# Reshaping a minibinder against a HicB-like antitoxin

A phenylalanine on one of the target's helices offered a broad aromatic face, with a stretch of β-sheet alongside. The target was a bacterial protein containing a HicB-like antitoxin domain, and its partner was a 92-residue minibinder. The structures and binding effects we will follow, however plausible, were computed rather than measured.

The target sequence: MHQYVGLIHKEAGSHFGVSFPDFPGVVTAGATVDEARDLAEEALAFHVEGMIKDGKAVPLPTKLEQIRADPAHPVWSAILVPLKIN

The starting binder: MSFFERELEALRNRDPKELGRGFFVDEDSTTREERQELVDLIRDVVEDPEVSDRILDIFIFGLRALADVADPEEQEEIEALIERIREIKERR

Structure prediction before any mutation:
């Protein structure tokens, strides 16, 4: 089972966002970190299923140590999100 | 239907289950024209009072990612849209 890095985003008054460095533009959000993680798992699976249907190569997971902190943002938090597809 | 086309359809239909599943822009796979179309659709959608704060936040985070691959003119437009979304949230 492949696990991809999810980056957690938060600003004042916002939901918790999750983005994927390996899939630019895949973003979701939840009211709690746990909800955001669950929604991110769903978004990842939906996106990758679409890529497979389009005949696109699915990238291998970038390792967490290869993901650098972006100095333009507050402290980045990261989670591992499993790819669960049928 | 391509992934990009599915995201545009979700925006047009304002379907909460489809929004946020794959808000994406990949510079290698999208053109400036496609990015502009996405920005224009988001601009229209955010004015709808039925769009939740969760979806507005997804748009903010996605637009930030879009700005990372956009040219300076696109970045300026995207940043203005982010500020508009923040204004909308403050009025709710």
């Amino acid at each position: 089972m492949h696990q991809y890095v999810g980056l957690i985003h938060k600003e004042a008054g916002s939901h918790f966002g999750v983005s994927f460095p390996d899939f630019p533009g895949v973003v979701t959000a939840g009211a709690t970190v746990d909800e955001a993680r669950d929604l991110a798992e769903e978004a990842l699976a939906f996106h990758v299923e679409g890529m497979i249907k389009d005949g696109k190569a699915v990238p291998l997971p970038t390792k967490l140590e290869q993901i650098r902190a972006d100095p333009a943002h507050p402290v980045w938090s990261a989670i591992l999100v499993p790819l669960k597809i049928n | 239907m391509s992934f990009f086309e599915r995201e545009l359809e979700a925006l047009r239909n304002r379907d909460p289950k489809e929004l946020g599943r794959g808000f994406f822009v990949d510079e290698d796979s999208t053109t400036r024209e496609e990015r502009q179309e996405l920005v224009d659709l988001i601009r229209d959608v955010v004015e709808d009072p039925e769009v939740s704060d969760r979806i507005l936040d997804i748009f903010i985070f996605g637009l930030r990612a879009l700005a990372d691959v956009a040219d300076p003119e696109e970045q300026e437009e995207i940043e203005a849209l982010i500020e508009r979304i923040r204004e909308i949230k403050e009025r709710r």

At the outset, binder Phe3 and Arg21 leaned on that ring, target Phe46. A binder loop paired with the target's backbone at Gly25 and Val26, while the binder's fourth helix lay across the sheet. Each design was compared with the parent sequence, meaning the best one so far.

## Design 1: phenylalanine 3 to glutamate, arginine 54 to glutamate

Binder Phe3 rested against target Phe46 and His47, while binder Arg54 touched target His15 and hydrogen-bonded to Thr28 and Ala29. With both made acidic, the design was predicted to bind far worse. No reliable pose emerged to show which change mattered.

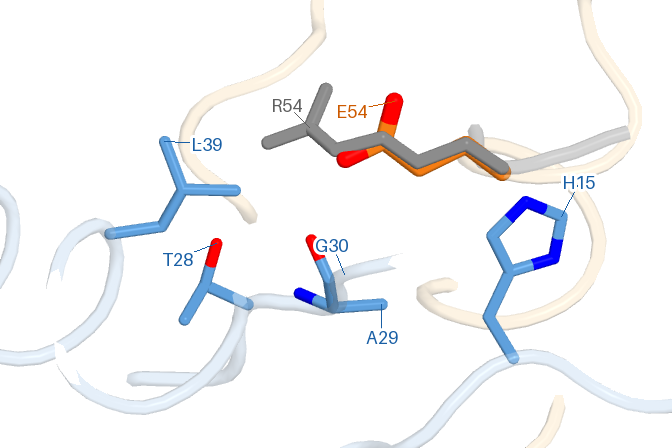
Arginine 54 to glutamate, with the old side chain gray, the new one orange, and target residues including His15, Thr28 and Ala29 blue. Each close-up shows one of several predicted models, with close polar atoms joined by dashes; some don't hold up in repeat predictions, and the text doesn't count them.

## Design 2: phenylalanine 3 to leucine, arginine 54 to histidine

The same contacts faced milder substitutions, one still hydrophobic and one still able to hydrogen-bond. Predicted binding was again far worse, without a dependable pose. Perhaps histidine lacked arginine's reach.

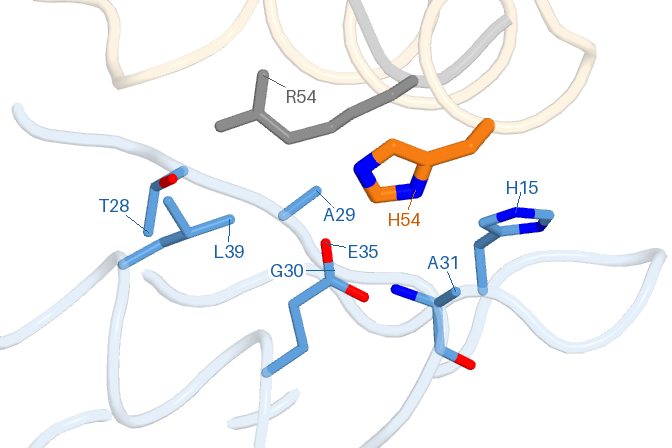
Arginine 54 to histidine, near target His15, Thr28 and Ala29.

## Design 3: phenylalanine 3 to tyrosine, arginine 54 to glutamate

Here the residue facing target Phe46 stayed aromatic, while the one beside target Ala29 turned acidic. This too was predicted to bind far worse and could not be placed reliably. Since tyrosine resembles phenylalanine, suspicion fell on losing binder Arg54.

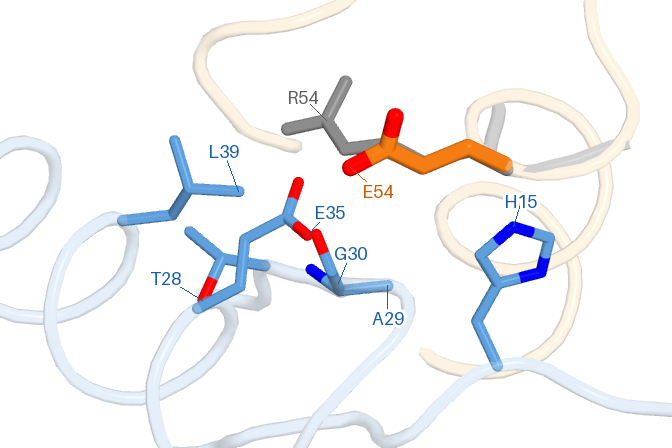
Arginine 54 to glutamate, near target His15, Ala29 and Glu35.

## Design 4: phenylalanine 3 to tryptophan, aspartate 57 to threonine

Binder Phe3 lay on the target helix, and binder Asp57 hydrogen-bonded to the backbone and side chain of target His15. The design was expected to bind worse. Tryptophan left target Phe46 and His47 for Lys56, and threonine bonded to target Ser14 instead. Binder Asp53 picked up a bond to His15, apparently too little compensation.

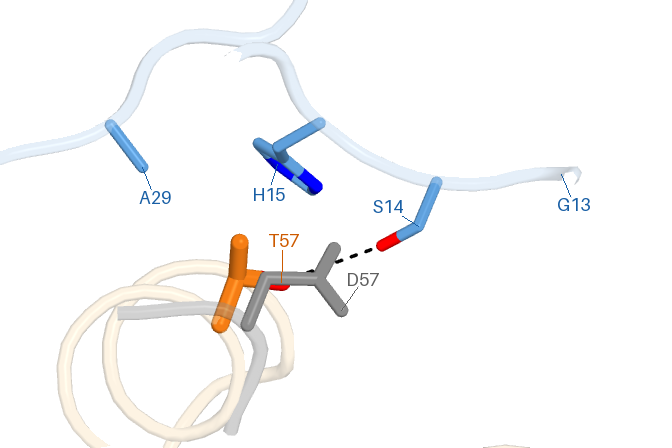
Aspartate 57 to threonine, beside target Ser14, His15 and Ala29.

## Design 5: methionine 1 to arginine, phenylalanine 61 to glutamate

Binder Met1 grazed target Asp54, whereas binder Phe61 covered target His9, Gly17 and Val27. Modelled binding got worse. Arginine stayed peripheral, glutamate lost His9, and binder Arg54 lost its bond to target Thr28. A charge probably suited this largely nonpolar patch poorly.

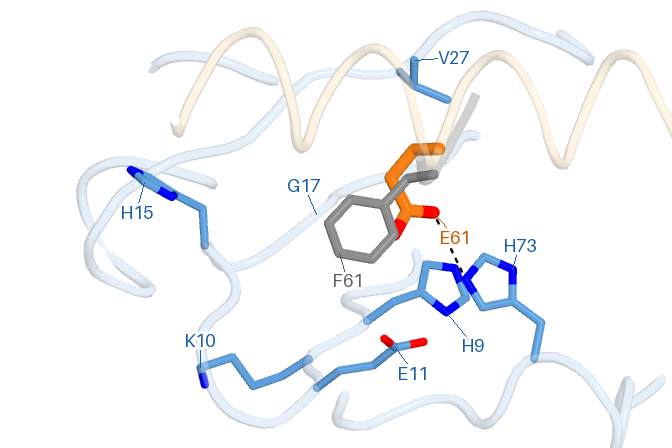
Phenylalanine 61 to glutamate, over target His9, Gly17 and Val27.

## Design 6: phenylalanine 3 to glutamine, glutamate 18 to arginine

Binder Phe3 pressed on target Phe46, which binder Glu18 scarcely reached. This design was predicted to bind better and became the parent sequence. Glutamine settled against target Gly50 and kept the backbone bond to target Asp54, while arginine lay on Phe46. Its long side chain may have taken over covering the ring, outweighing a lost backbone bond between binder Phe24 and target Gly25.

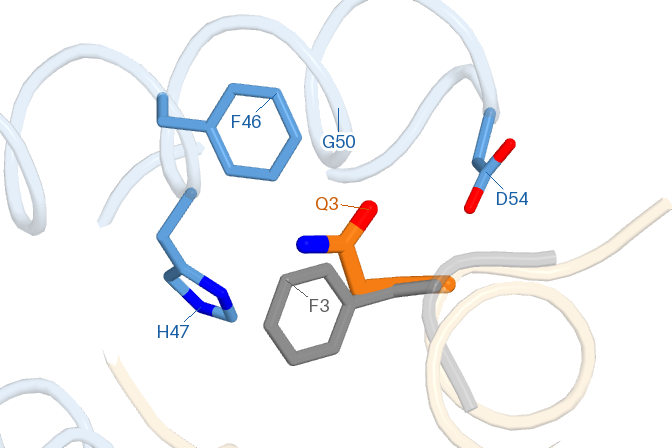
Phenylalanine 3 to glutamine, beside target Phe46, His47, Gly50 and Asp54.

## Design 7: arginine 21 to alanine, aspartate 53 to serine

In the new parent sequence, binder Arg21 only brushed target Thr28, Glu42, Ala43 and Phe46, and binder Asp53 skimmed target His15. The prediction was for worse binding. Yet alanine and binder Glu7 both met Phe46, and serine still skimmed His15, so the contacts left the decline unexplained.

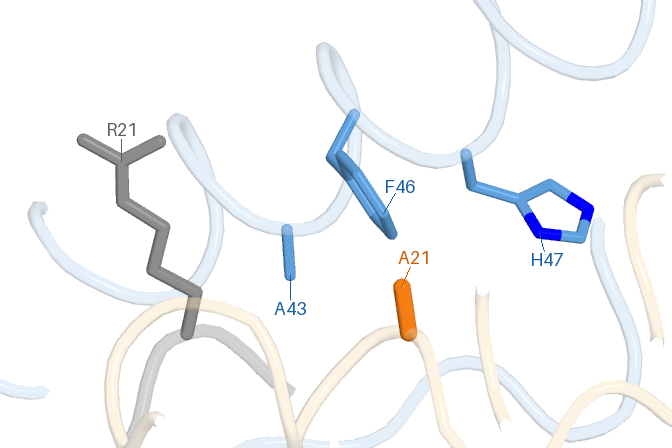
Arginine 21 to alanine near target Ala43, Phe46 and His47, with the old binder laid onto the new pose.

## Design 8: phenylalanine 23 to tryptophan, aspartate 57 to leucine

Binder Phe23 now paired its backbone with target Val27, and binder Asp57 still held target His15. Replacing them was predicted to make binding far worse. Tryptophan preserved the pairing, but leucine merely touched His15, and binder Arg54 slipped off it. As in design 4, losing aspartate's hydrogen bonds was a likely cost.

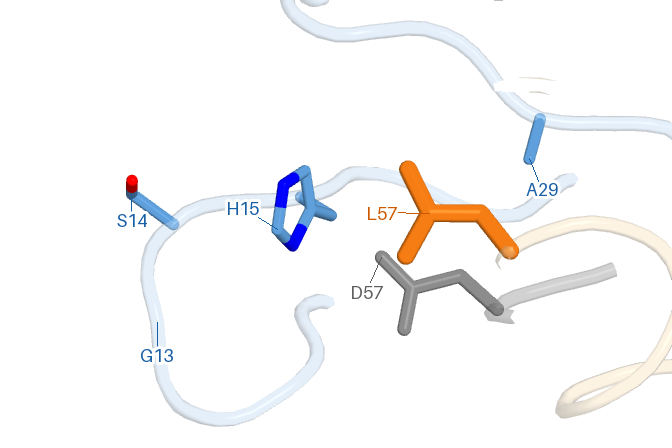
Aspartate 57 to leucine, beside target Ser14 and His15.

## Design 9: arginine 18 to leucine, isoleucine 58 to phenylalanine

Binder Arg18 covered target Phe46, and binder Ile58 sat on target Thr28 and Ala29. The design was computed to bind worse. Leucine made no lasting contact, phenylalanine moved toward target Val27, and the pose shifted. New salt bridges formed, but binder Gln3 and Arg6 lost their bonds to target Asp54. The ring may have been too bulky.

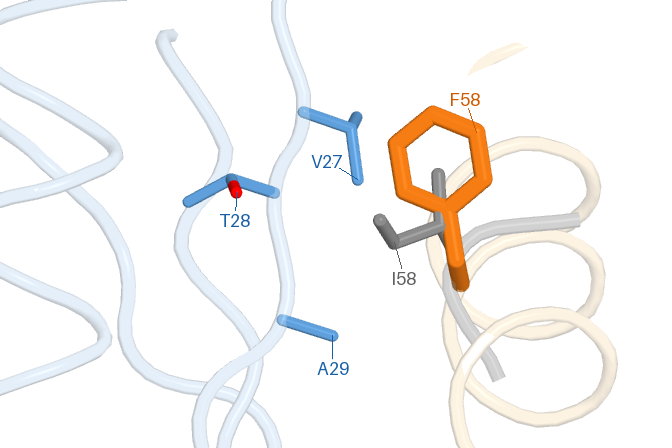
Isoleucine 58 to phenylalanine, against target Val27, Thr28 and Ala29.

## Design 10: arginine 6 to tyrosine, glycine 20 to methionine, isoleucine 60 to arginine

Binder Arg6 formed a salt bridge with target Asp54, while binder Gly20 and Ile60 grazed target Thr28 and Glu11, respectively. Predicted binding was far worse. Methionine gained a backbone bond to Thr28 and arginine a bridge to Glu11. But tyrosine took binder Arg18's place on target Phe46, and the links to Asp54 vanished, probably the greater loss.

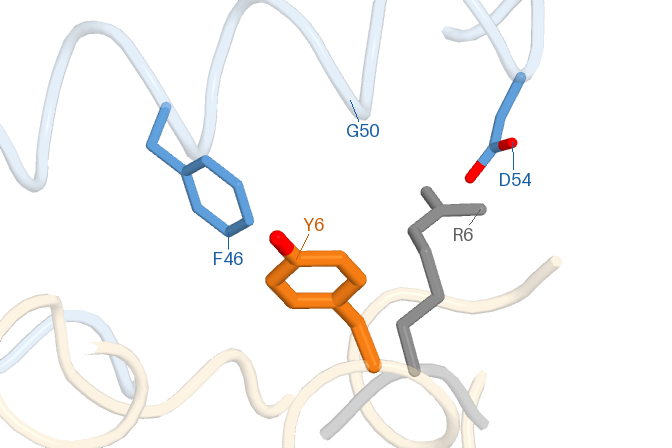
Arginine 6 to tyrosine, near target Phe46, Gly50 and Asp54.

## Design 11: arginine 6 to lysine, phenylalanine 61 to serine

Binder Arg6 bridged to target Asp54, and binder Phe61 lay over target His9 and Gly17. This pair was predicted to bind far worse, with no trustworthy pose. Because lysine kept the charge, removing the ring seemed the likelier cause.

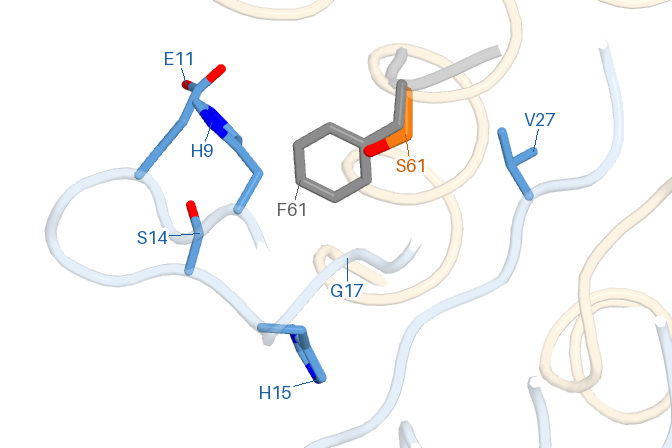
Phenylalanine 61 to serine, over target His9, Gly17 and Val27.

## Design 12: phenylalanine 23 to methionine, aspartate 28 to glutamate, threonine 30 to leucine

Of these binder loop residues, only Phe23 steadily engaged the target, through its backbone at Val27. The design was predicted to bind far better, and all three substitutions entered the parent sequence. Their own contacts were unchanged, but binder Phe24 gained target Ala43 and Phe46, and binder Arg21 gained a backbone bond to target Thr28. Flexible methionine may have let the loop settle, though its effect was not isolated.

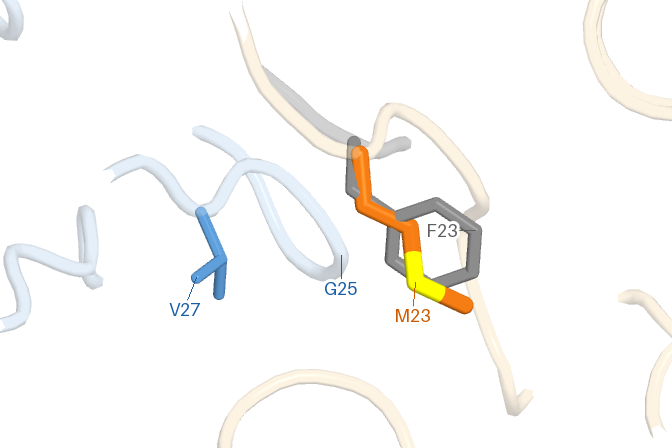
Phenylalanine 23 to methionine, beside target Gly25 and Val27.

## Design 13: glycine 62 to valine, alanine 65 to asparagine, glutamate 90 to arginine

Binder Gly62 just reached target Val27, and the other two had no lasting contact. Binding was expected to be far worse. Only asparagine grazed Val27, while binder Gln3, Arg21 and Phe24 lost contacts with target His47, Thr28 and Ala43, respectively. Added bulk on the fourth helix may have disturbed the neighboring loop.

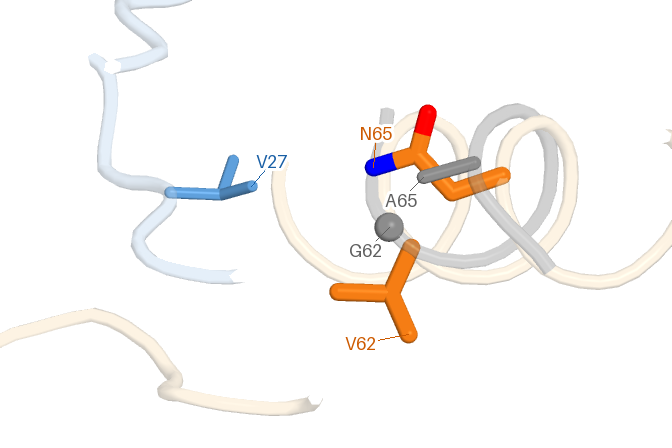
Glycine 62 to valine and alanine 65 to asparagine, near target Val27.

## Design 14: arginine 21 to tyrosine, arginine 54 to glycine, arginine 86 to leucine

These binder arginines spanned the site: Arg21 at target Thr28 and Phe46, Arg54 at target His15 and Ala29, and Arg86 bridging to target Glu11. Without them, the design was predicted to bind far worse, and its pose was uncertain. The outcome echoed earlier losses of Arg54, although any of the three could have contributed.

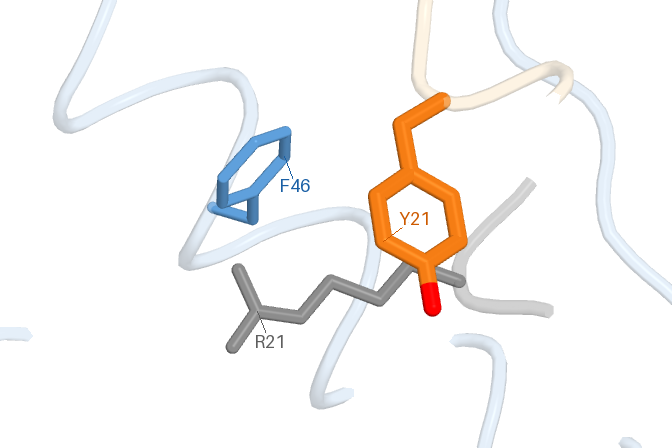
Arginine 21 to tyrosine near target Phe46, with the variant laid onto the earlier design's pose.

## Design 15: methionine 23 to phenylalanine, phenylalanine 24 to threonine, valine 25 to isoleucine

Binder Met23 and Val25 paired with the target's backbone, and between them Phe24 nestled among target Val26, Ala43, Phe46 and His47. Modelled binding became far worse. The pairing survived, but threonine reached only His47, suggesting that a hydrophobic pocket was left underfilled.

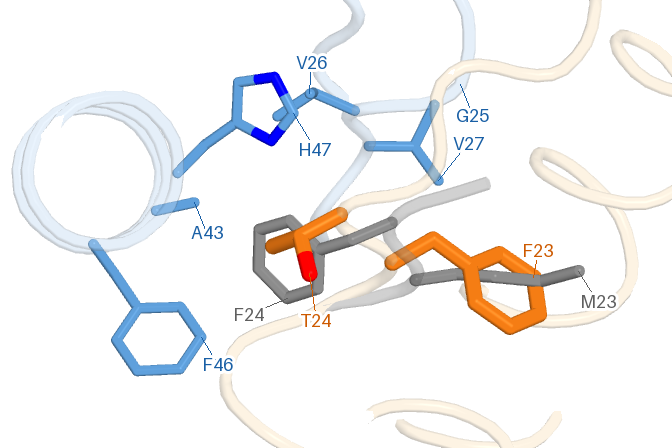
Phenylalanine 24 to threonine and methionine 23 to phenylalanine, near target Val27, Ala43, Phe46 and His47.

## Design 16: arginine 18 to glutamate, methionine 23 to phenylalanine

Binder Arg18, on target Phe46, and binder Met23, paired with target Val27, reverted to their starting identities. The result was predicted to bind far worse. Glutamate lost Phe46, while phenylalanine kept the pairing and leaned on Val27. Uncovering Phe46, crowding the loop, or both could have been responsible.

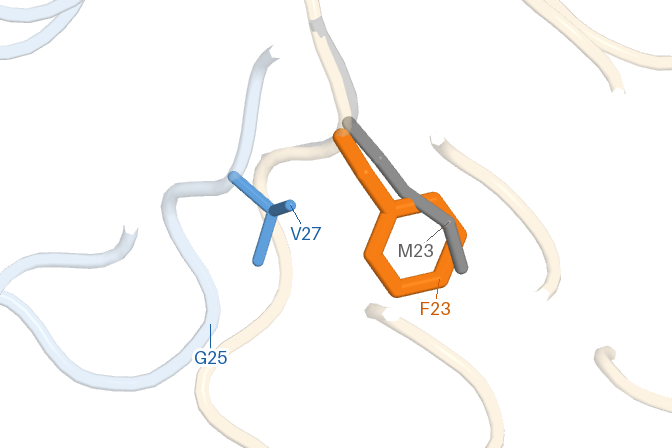
Methionine 23 to phenylalanine, beside target Gly25 and Val27.

## Design 17: glutamate 27 to leucine, alanine 67 to arginine

Binder Glu27 hydrogen-bonded to the backbone of target Gly25, and binder Ala67 had no steady partner. Predicted to bind better, this design became the parent sequence. Leucine lay against target Pro24 and Gly25 and paired its backbone with Pro24, while the new arginine stayed free. Extended pairing plausibly helped, despite binder Arg6 nearing the like charge of target Lys53.

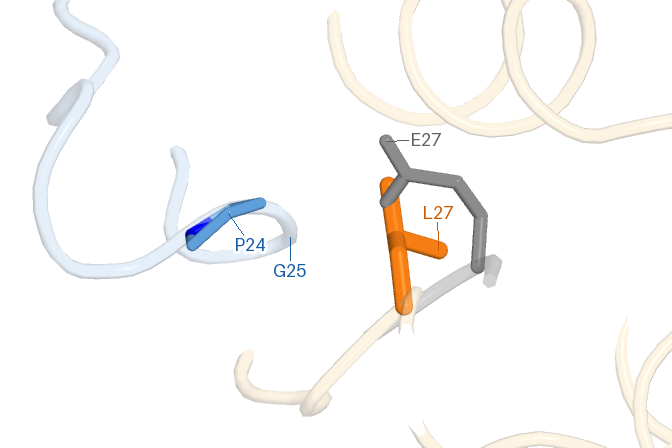
Glutamate 27 to leucine, against target Pro24 and Gly25.

## Design 18: leucine 27 to lysine, glutamate 28 to aspartate

Binder Leu27 and Glu28 both touched target Pro24. Predicted binding was essentially unchanged, and the parent sequence stayed. Both replacements kept their predecessors' contacts, suggesting that backbone position mattered more here than side-chain identity. Elsewhere, binder Val25 lost its backbone bond while binder Phe61 gained packing.

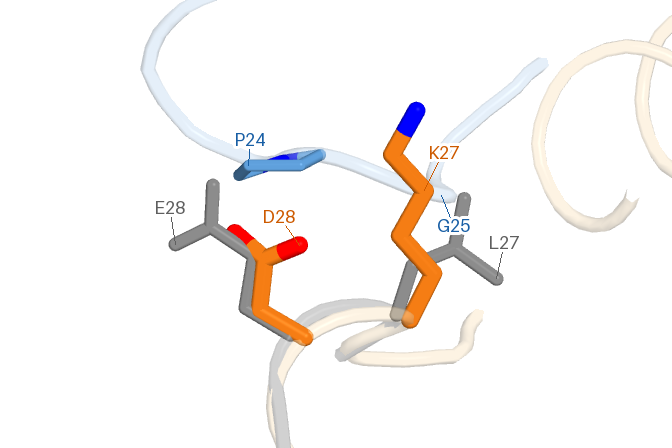
Leucine 27 to lysine and glutamate 28 to aspartate, beside target Pro24 and Gly25.

## What the predictions favored

The best overall was design 17, predicted to bind far better than the start. It carried Gln3, Arg18, Met23, Leu27, Glu28, Leu30 and Arg67.

Its sequence: MSQFERELEALRNRDPKRLGRGMFVDLESLTREERQELVDLIRDVVEDPEVSDRILDIFIFGLRALRDVADPEEQEEIEALIERIREIKERR

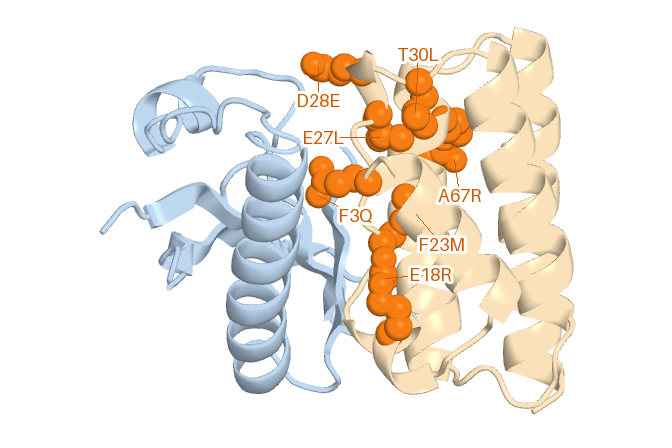
The final complex, with the target pale blue, the binder pale orange, and side chains that differ from the start as orange spheres.

So what did this target want? Substitutions always came in groups, so our answers were inferences. Along the target helix, the predictions favored covering Phe46 with the binder's aromatic Phe24 and long Arg18 and Arg21, while the binder's polar Gln3 and positive Arg6 held target Asp54. At the sheet's edge, they favored backbone pairing through binder positions 23, 25 and 27, with flexible methionine at 23 and either leucine or lysine at 27.

Across the sheet, they favored keeping the binder's long Arg54 and hydrogen-bonding Asp57 at target His15, its aliphatic Ile58 on target Thr28 and Ala29, its aromatic Phe61 over target Gly17, and its positive Arg86 beside target Glu11. They disfavored acids at binder positions 18, 54 and 61, extra bulk at 58 and 62, and trading established hydrogen bonds for new contacts elsewhere.